The starting design was an 88-residue helical minibinder set against the bacterial transcription elongation factor GreA. All structures and binding outcomes described here were computed, and none was measured.

Target sequence: MAEAKKNLMTYEGLQKLEAELEDLKTNKRKANSRDIAEAREQGDLSENAEYEAAKEEQRQIENRINEITKILKNAEIADDIVDKSIVNIGSTVTLLDLEYDEELTYKIVGSTEVNSLGGKISNESPVGAAILHHKAGETVTVETEAGSFKYKILSISHDE

Starting binder sequence: PSEDEKIERIKELMREIKRESKKGTPESIERIRKAAAEAFLLARQLRGERGRRFRKLLTLQMNIPDLEEAKRNLQELADAVIEIAEGR

Modelled complex:
């Protein structure tokens, strides 16, 4: 039997998903049920735009609940950092793009926590995987579908 | 191709990623990967602040372990790149 893949995440990421799940189950689902009931009271359901919108919202709520439940079933916290001198999940890393002499700063997170606009990259991304477990001062070669690129790890820090 | 042509191509690729991210098929995942790779290579050919911003956003987007989990991030990324391409 193949072993199920764990969803690695930060403790903060786990807390956020648990809070979202609770809100969906205890608040959003209940409010949506009332919206559906109110829309039904307004007339013929086949031509009721409010009813159609409420049913679409219902699908979105239930889909998100299922998604989060699946993620949490295999969740594993991995930002318990023993050696702060290496890149790990939860680390903030400053990189130097050696071709452009440009500094880039990213926080390494699990795949379910990725936020490119917020500077959070997956430990499974090409750059994330290449720098994971490496130290400041090291130059890594990142293999991507776009080719090979070199970055130097300038610094590693952790929250707090 | 001119810098403007590269930027227009990057915008096309972001629109393709948005469209494909909604589908969730193996073929859609492959198209997203190819589009992201092409956009990144174009971004590395650009000079100036806009090129730097594109490179920052596109450098690290290679993780598609579950399209449903990545869907929101891919759409938000594509919108941000299009905004930058349009000078906003």
């Amino acid at each position: 039997m193949a072993e199920a893949k764990k969803n690695l995440m930060t403790y903060e990421g786990l807390q956020k998903l648990e809070a979202e799940l609770e809100d969906l189950k205890t608040n959003k689902r209940k409010a949506n049920s009332r919206d559906i009931a109110e829309a039904r009271e307004q007339g013929d359901l086949s031509e009721n735009a409010e009813y159609e919108a409420a049913k679409e919202e219902q699908r979105q709520i239930e889909n998100r609940i299922n998604e989060i439940t699946k993620i949490l079933k295999n969740a594993e916290i991995a930002d318990d950092i023993v050696d702060k001198s290496i890149v790990n999940i939860g680390s903030t890393v400053t990189l130097l793009d050696l071709e452009y002499d440009e500094e880039l700063t990213y926080k390494i997170v699990g795949s379910t926590e990725v936020n490119s606009l917020g500077g959070k990259i997956s430990n499974e991304s090409p750059v994330g995987a290449a720098i994971l477990h490496h130290k400041a001062g090291e130059t890594v070669t990142v293999e991507t579908e776009a080719g090979s690129f070199k970055y130097k790890i300038l610094s590693i820090s952790h929250d707090e | 191709p001119s810098e403007d042509e590269k930027i227009e191509r990057i915008k096309e690729l972001m629109r393709e990623i948005k469209r494909e991210s909604k589908k969730g098929t193996p073929e859609s995942i492959e198209r997203i990967r190819k589009a992201a790779a092409e956009a990144f290579l174009l971004a590395r050919q650009l000079r100036g602040e806009r090129g730097r911003r594109f490179r920052k956003l596109l450098t690290l987007q290679m993780n598609i372990p579950d399209l449903e989990e990545a869907k929101r991030n891919l759409q938000e990324l594509a919108d941000a790149v299009i905004e930058i391409a349009e000078g906003r």

Binder helix 2 lay against the target loop bearing Glu145 and Ala146 and reached the acidic pair Asp97 and Glu99. Helix 3 crossed the target's strand residues Glu102, Leu104, Tyr106 and Ile121, while helix 4 met target Ser116. Each candidate carried substitutions in the current lead, the best binder so far, which was initially this design.

## Candidate 1: Arg33Glu + Arg55Pro

Binder Arg33 rested against target Glu145, while Arg55 lay on target Tyr100 and formed a salt bridge with Glu102. For predicted binding, replacing both was severely harmful. No reliable pose emerged. Glutamate may have repelled Glu145, and proline would remove the salt bridge and could distort helix 3, but their effects were not separated.

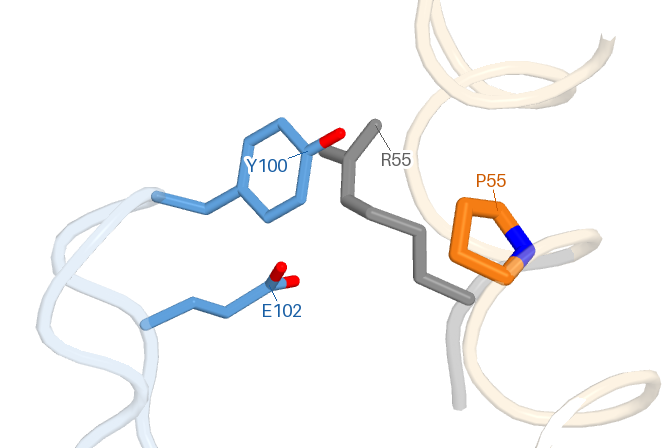
Arg55Pro beside target Tyr100 and Glu102, with the old side chain gray, the new one orange and target residues blue. Throughout, dashed lines are the polar contacts of just the one model drawn; the text follows the consensus of the predictions, so the two can differ.

## Candidate 2: Ala37Met + Leu41Lys

In binder helix 2, Ala37 touched target Glu145 and Ala146, and Leu41 touched Ala146. Predicted binding with the pair held about level, and the lead stayed. Methionine additionally reached target Thr144 and lysine kept the Ala146 contact, but binder Arg33 and Met62 left Glu145, perhaps cancelling any gain.

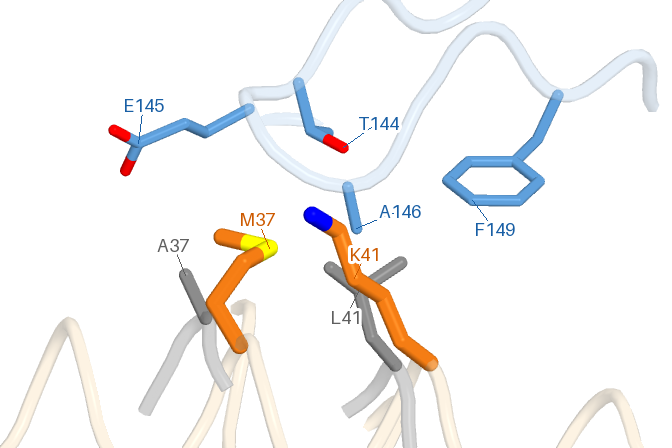
Ala37Met + Leu41Lys beside target Thr144, Glu145, Ala146 and Phe149.

## Candidate 3: Arg44Gln + Asn73Thr

Binder Arg44 formed salt bridges with target Asp97 and Glu99, made a backbone hydrogen bond with Tyr100, and lay against Tyr100 and Phe149. Binder Asn73 hydrogen-bonded to the backbone of target Ser116. Relative to the current lead, the substitutions were predicted to be strongly detrimental. The binder could not be placed with confidence. Neutral glutamine cannot form salt bridges, a plausible cause, although threonine may have contributed.

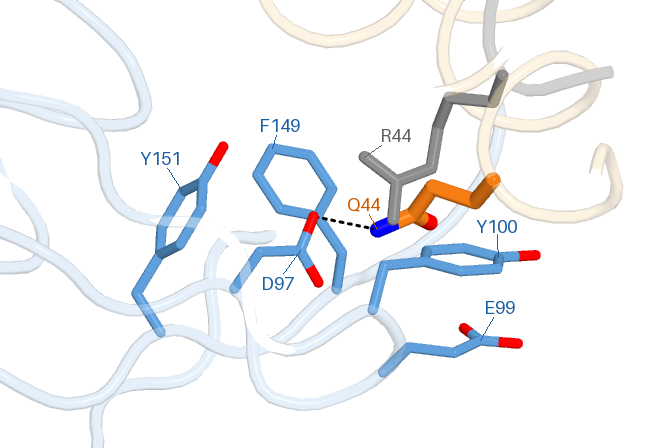
Arg44Gln among target Asp97, Glu99, Tyr100 and Phe149.

## Candidate 4: Arg47Lys + Gln61Arg

Neither Arg47, in a binder loop, nor Gln61, in helix 3, touched the target consistently. For modelled binding, the pair was harmful. Lys47 remained unengaged and Arg61 reached target Val114. Binder Asn63 traded its Ser125 contact for a hydrogen bond to the target's Glu124 backbone, while binder Ala37 and Met62 lost Glu145. The new contacts may have come at the expense of the existing fit.

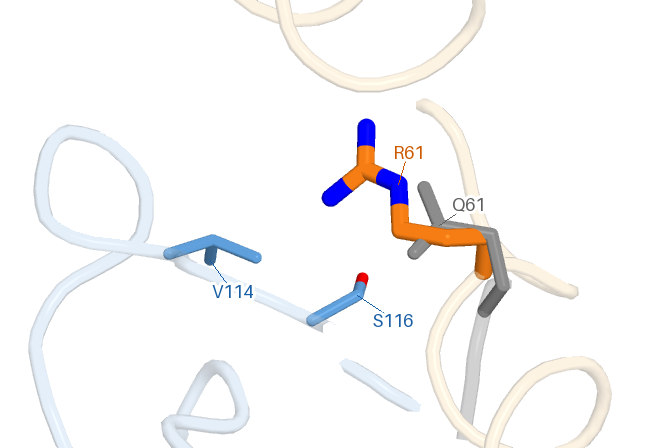
Gln61Arg near target Val114 and Ser116.

## Candidate 5: Asn63Gln

Asn63, in binder helix 3, rested on target Ser125. Predicted binding with glutamine improved, and this candidate became the current lead. Gln63 lay against target Ile121 and Val127 and hydrogen-bonded to the Val127 backbone. Its extra methylene probably brought the amide within reach of that partner. Elsewhere, binder Asn73 settled against Ser116 and Met62 lost Glu145.

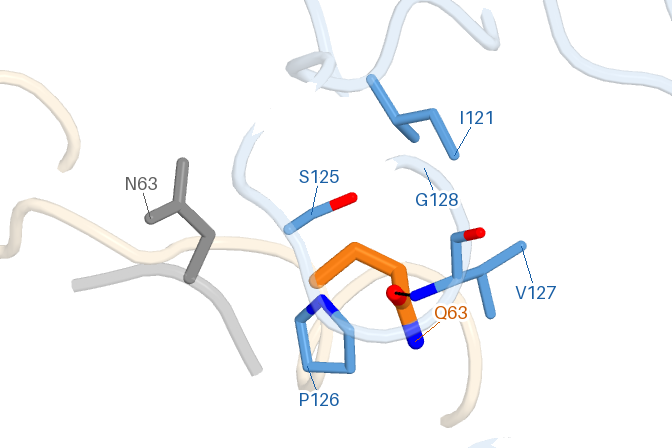
Asn63Gln near target Ile121, Ser125 and Val127, with the old binder laid onto the new pose.

## Candidate 6: Gln63Phe

An aromatic ring replaced the binder glutamine that touched target Ile121 and bonded to Val127. Against the current lead, this was expected to be detrimental to binding. Phe63 met target Pro126 instead, binder Ala80 replaced Leu77 against target Leu117, and Asn73 lost its packing against Ser116. Hydrophobic bulk apparently could not make up for the amide's hydrogen bond.

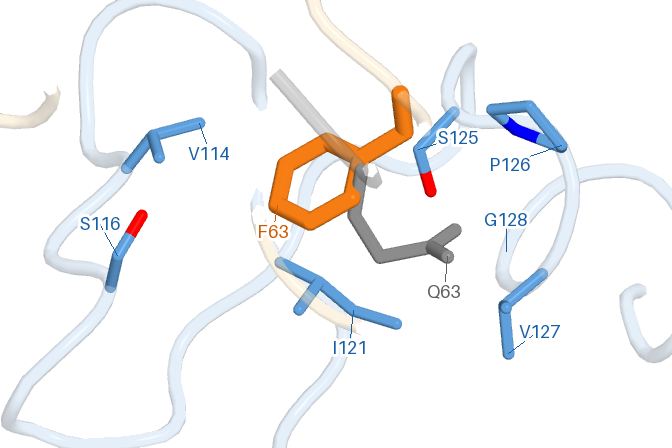
Gln63Phe near target Ile121, Pro126 and Val127.

## Candidate 7: Ala37Tyr

The binder's small Ala37 sat against target Glu145 and Ala146. For computed binding, tyrosine here was harmful. It kept Ala146 and reached Thr144 but lost Glu145, suggesting that a large, rigid ring fitted this target loop poorly.

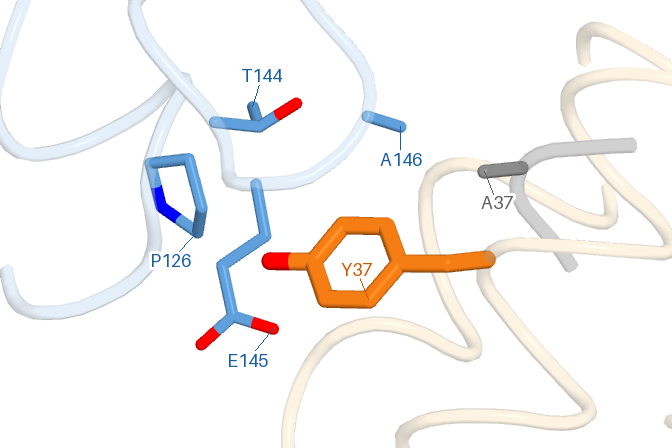
Ala37Tyr beside target Thr144, Glu145 and Ala146.

## Candidate 8: Pro65Thr + Asn73Asp

Pro65, in a binder loop, had no lasting target contact, whereas Asn73 touched target Ser116 and bonded to its backbone. Modelled binding improved, and both substitutions joined Gln63 in the lead. Thr65 met target Ser125, Asp73 kept the old contacts and added a hydrogen bond to Ser116, and binder Phe40 gained contact with Ala146. A carboxylate is a good acceptor for a serine hydroxyl, but either substitution could have supplied the benefit.

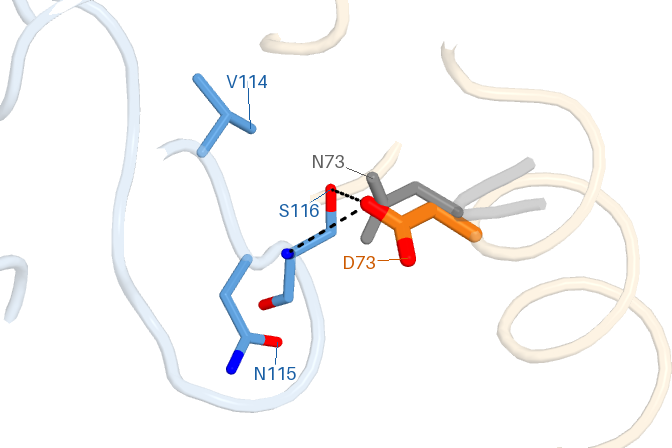
Asn73Asp beside target Val114, Asn115 and Ser116.

## Candidate 9: Ala36Lys + Ala37Val

Binder Ala36 made no persistent contact, while its neighbor Ala37 touched target Glu145 and Ala146. Relative to the current lead, the pair was predicted to be detrimental. Lys36 stayed free of the target and Val37 kept alanine's partners. Further away, binder Lys56, Gln61 and Ala80 gained contacts, but Leu60 lost target Ser116, and Gln63 lost Ile121 and its bond to Val127. These losses may explain the result, though neither substitution could be singled out.

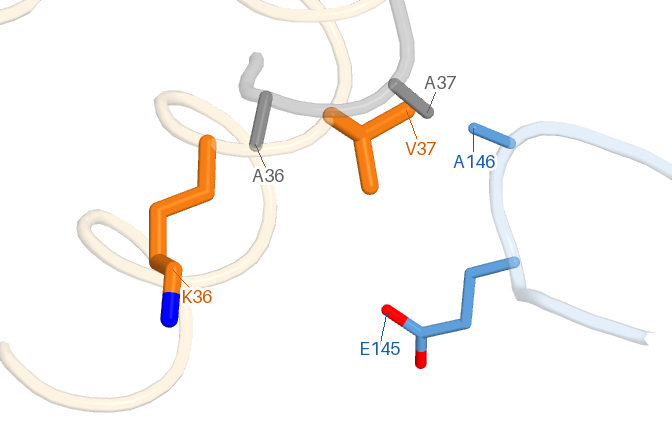
Ala36Lys + Ala37Val near target Glu145 and Ala146.

## Candidate 10: Leu41Ile + Met62Leu

In the current lead, binder Leu41 touched target Ala146 and Met62 touched Glu145. For predicted binding, these substitutions were essentially inconsequential, and they were not kept. Ile41 only grazed Ala146, Leu62 brushed target Pro126, Thr144 and Ala146, and binder Gln63 gained Pro126. Both positions seemed to tolerate hydrophobic replacements of similar size.

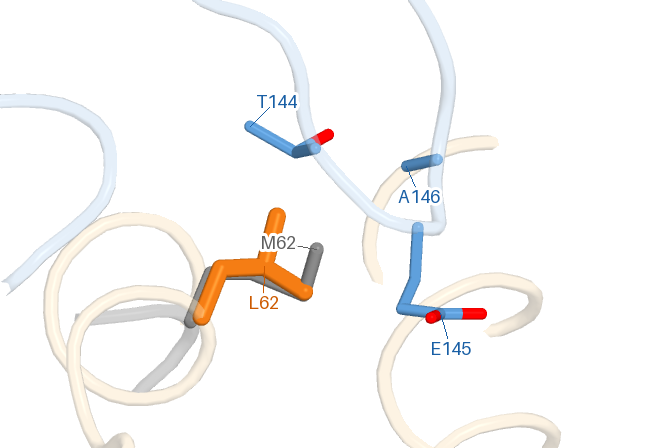
Met62Leu near target Thr144, Glu145 and Ala146.

## Candidate 11: Leu41Phe + Arg52Lys

Binder Leu41 lay against target Ala146, and Arg52, in helix 3, against Glu102. Computed binding with the pair worsened sharply. Phe41 scarcely reached Ala146, while Lys52 retained both the positive charge and the Glu102 contact. These modest changes did not explain so large a decline.

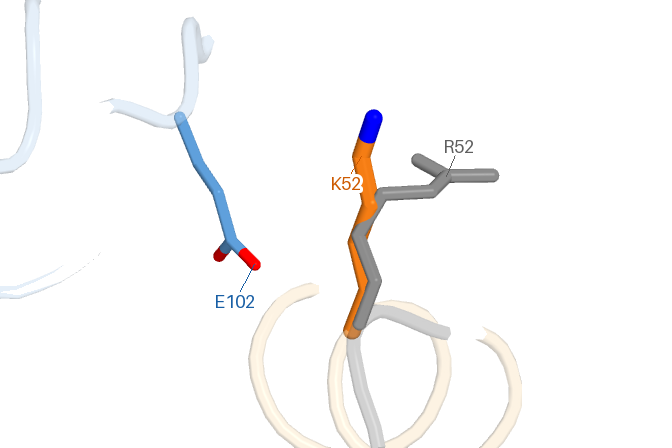
Arg52Lys beside target Glu102.

## Candidate 12: Thr59Ile

Thr59, in binder helix 3, lightly touched target Leu104, Tyr106 and Tyr151. Compared with the current lead, isoleucine was expected to be detrimental to binding. It grazed target Tyr106, Val127, Thr144 and Tyr151. Binder Met62 gained Thr144 and Ala146, but Phe40 lost Ala146, and Gln63 exchanged Ile121 and its Val127 bond for contact with Pro126. The larger side chain may have displaced its neighbors.

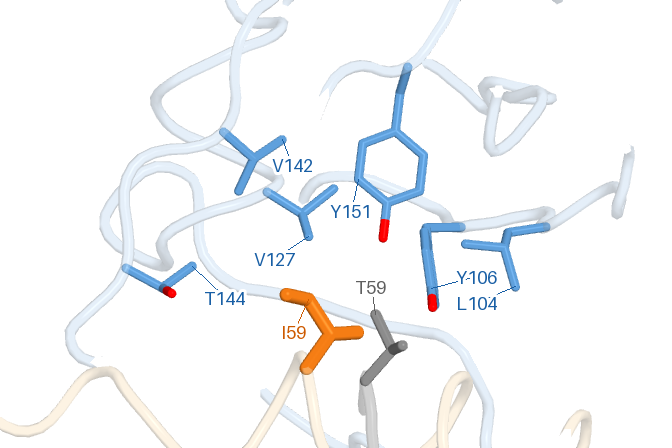
Thr59Ile among target Leu104, Tyr106, Val127, Thr144 and Tyr151.

## Candidate 13: Arg44Leu + Met62Arg

Binder Arg44 joined target Asp97, Glu99, Tyr100 and Phe149, while Met62 touched Glu145. For modelled binding, replacing them was very harmful. No dependable pose was obtained. Leucine offers the acidic pair no charge, and this second large decline on removing Arg44 pointed to its importance, although it was never changed alone.

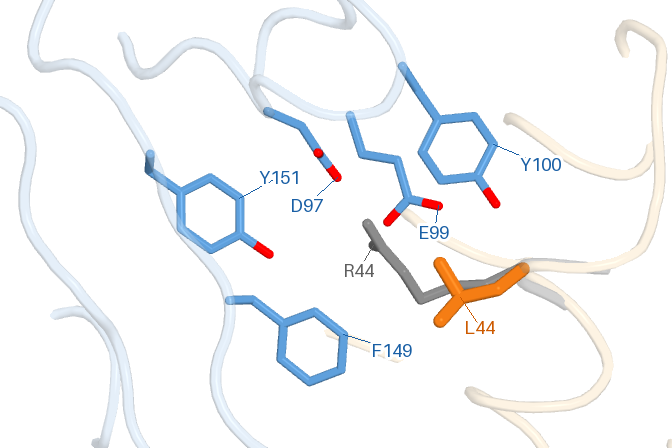
Arg44Leu among target Asp97, Glu99, Tyr100 and Phe149, with the variant laid onto the earlier design's pose.

## Candidate 14: Arg52Asn

Binder Arg52 rested on target Glu102. Predicted binding with asparagine worsened. The shorter, neutral side chain hardly reached Glu102, and binder Arg44 lost its Asp97 salt bridge, Tyr100 hydrogen bond and Phe149 contact. New contacts from binder Met62, Gln63 and Glu69 apparently did not compensate. Arg52 may therefore have helped seat this end of the interface.

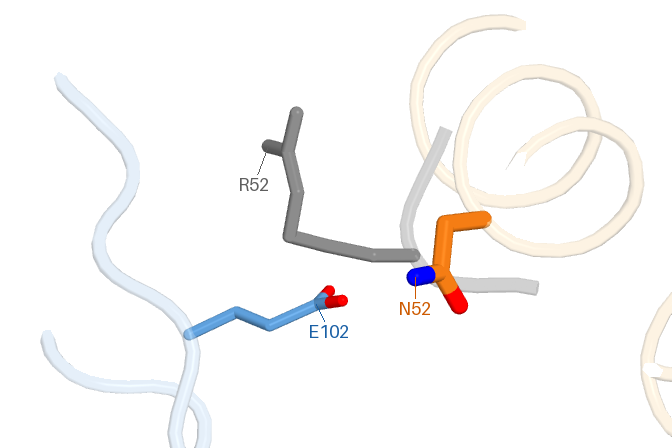
Arg52Asn beside target Glu102.

## Candidate 15: Ala37Val + Ile84Val

Binder Ala37 touched target Glu145 and Ala146, whereas Ile84, in helix 4, had no regular target partner. Relative to the current lead, the pair was predicted to be beneficial, and it was kept. Val37 retained the same partners and Val84 stayed off the interface, so the contacts offered no clear explanation. Valine might fit the loop more snugly, but its poorer result alongside Ala36Lys left the credit uncertain.

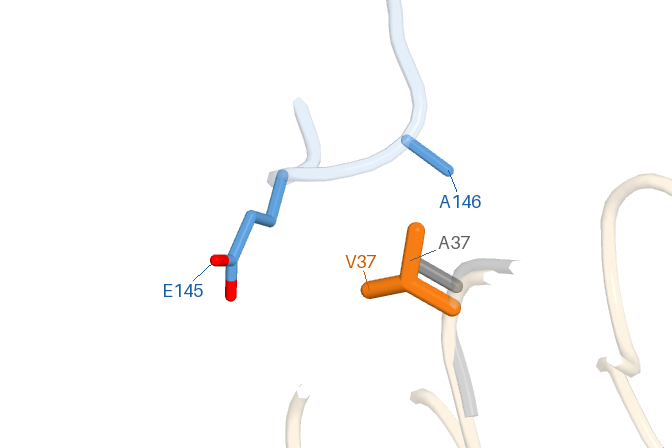
Ala37Val beside target Glu145 and Ala146.

## The final design and the target's preferences

Candidate 15 was the best overall, carrying Ala37Val + Asn63Gln + Pro65Thr + Asn73Asp + Ile84Val. Its interface was modelled with confidence, and its predicted binding was far better than that of the starting design.

Final binder sequence: PSEDEKIERIKELMREIKRESKKGTPESIERIRKAAVEAFLLARQLRGERGRRFRKLLTLQMQITDLEEAKRDLQELADAVIEVAEGR

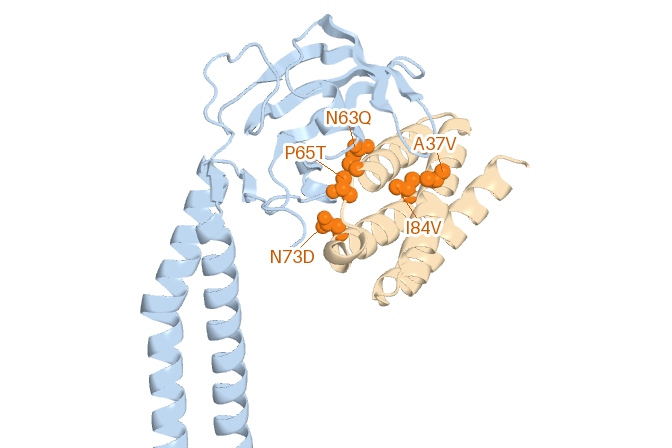
The final complex, with the target pale blue, the binder pale orange and side chains that differ from the start as orange spheres.

The predictions favored long, positively charged binder side chains facing the target's acidic patch: Arg44 at Asp97 and Glu99, and Arg52 and Arg55 at Glu102. Binder Arg33 similarly paired with target Glu145. Hydrophobic contact came from binder Val37, Phe40 and Leu41 around target Ala146, from Leu60 on Tyr106, and from Leu77 on Leu117. The clearest single preference was glutamine at binder position 63, whose amide could reach the target's Val127 backbone. Thr65 and Asp73 were favored together, facing target Ser125 and Ser116.

The predictions disfavored tyrosine at binder position 37, phenylalanine at 63, isoleucine at 59 and asparagine at 52. On the less direct evidence of paired substitutions, they also argued against removing Arg44, combining an acid at 33 with proline in helix 3, and combining Phe41 with Lys52. Added contacts did not help predicted binding when those of Arg44 or Gln63 were lost in exchange.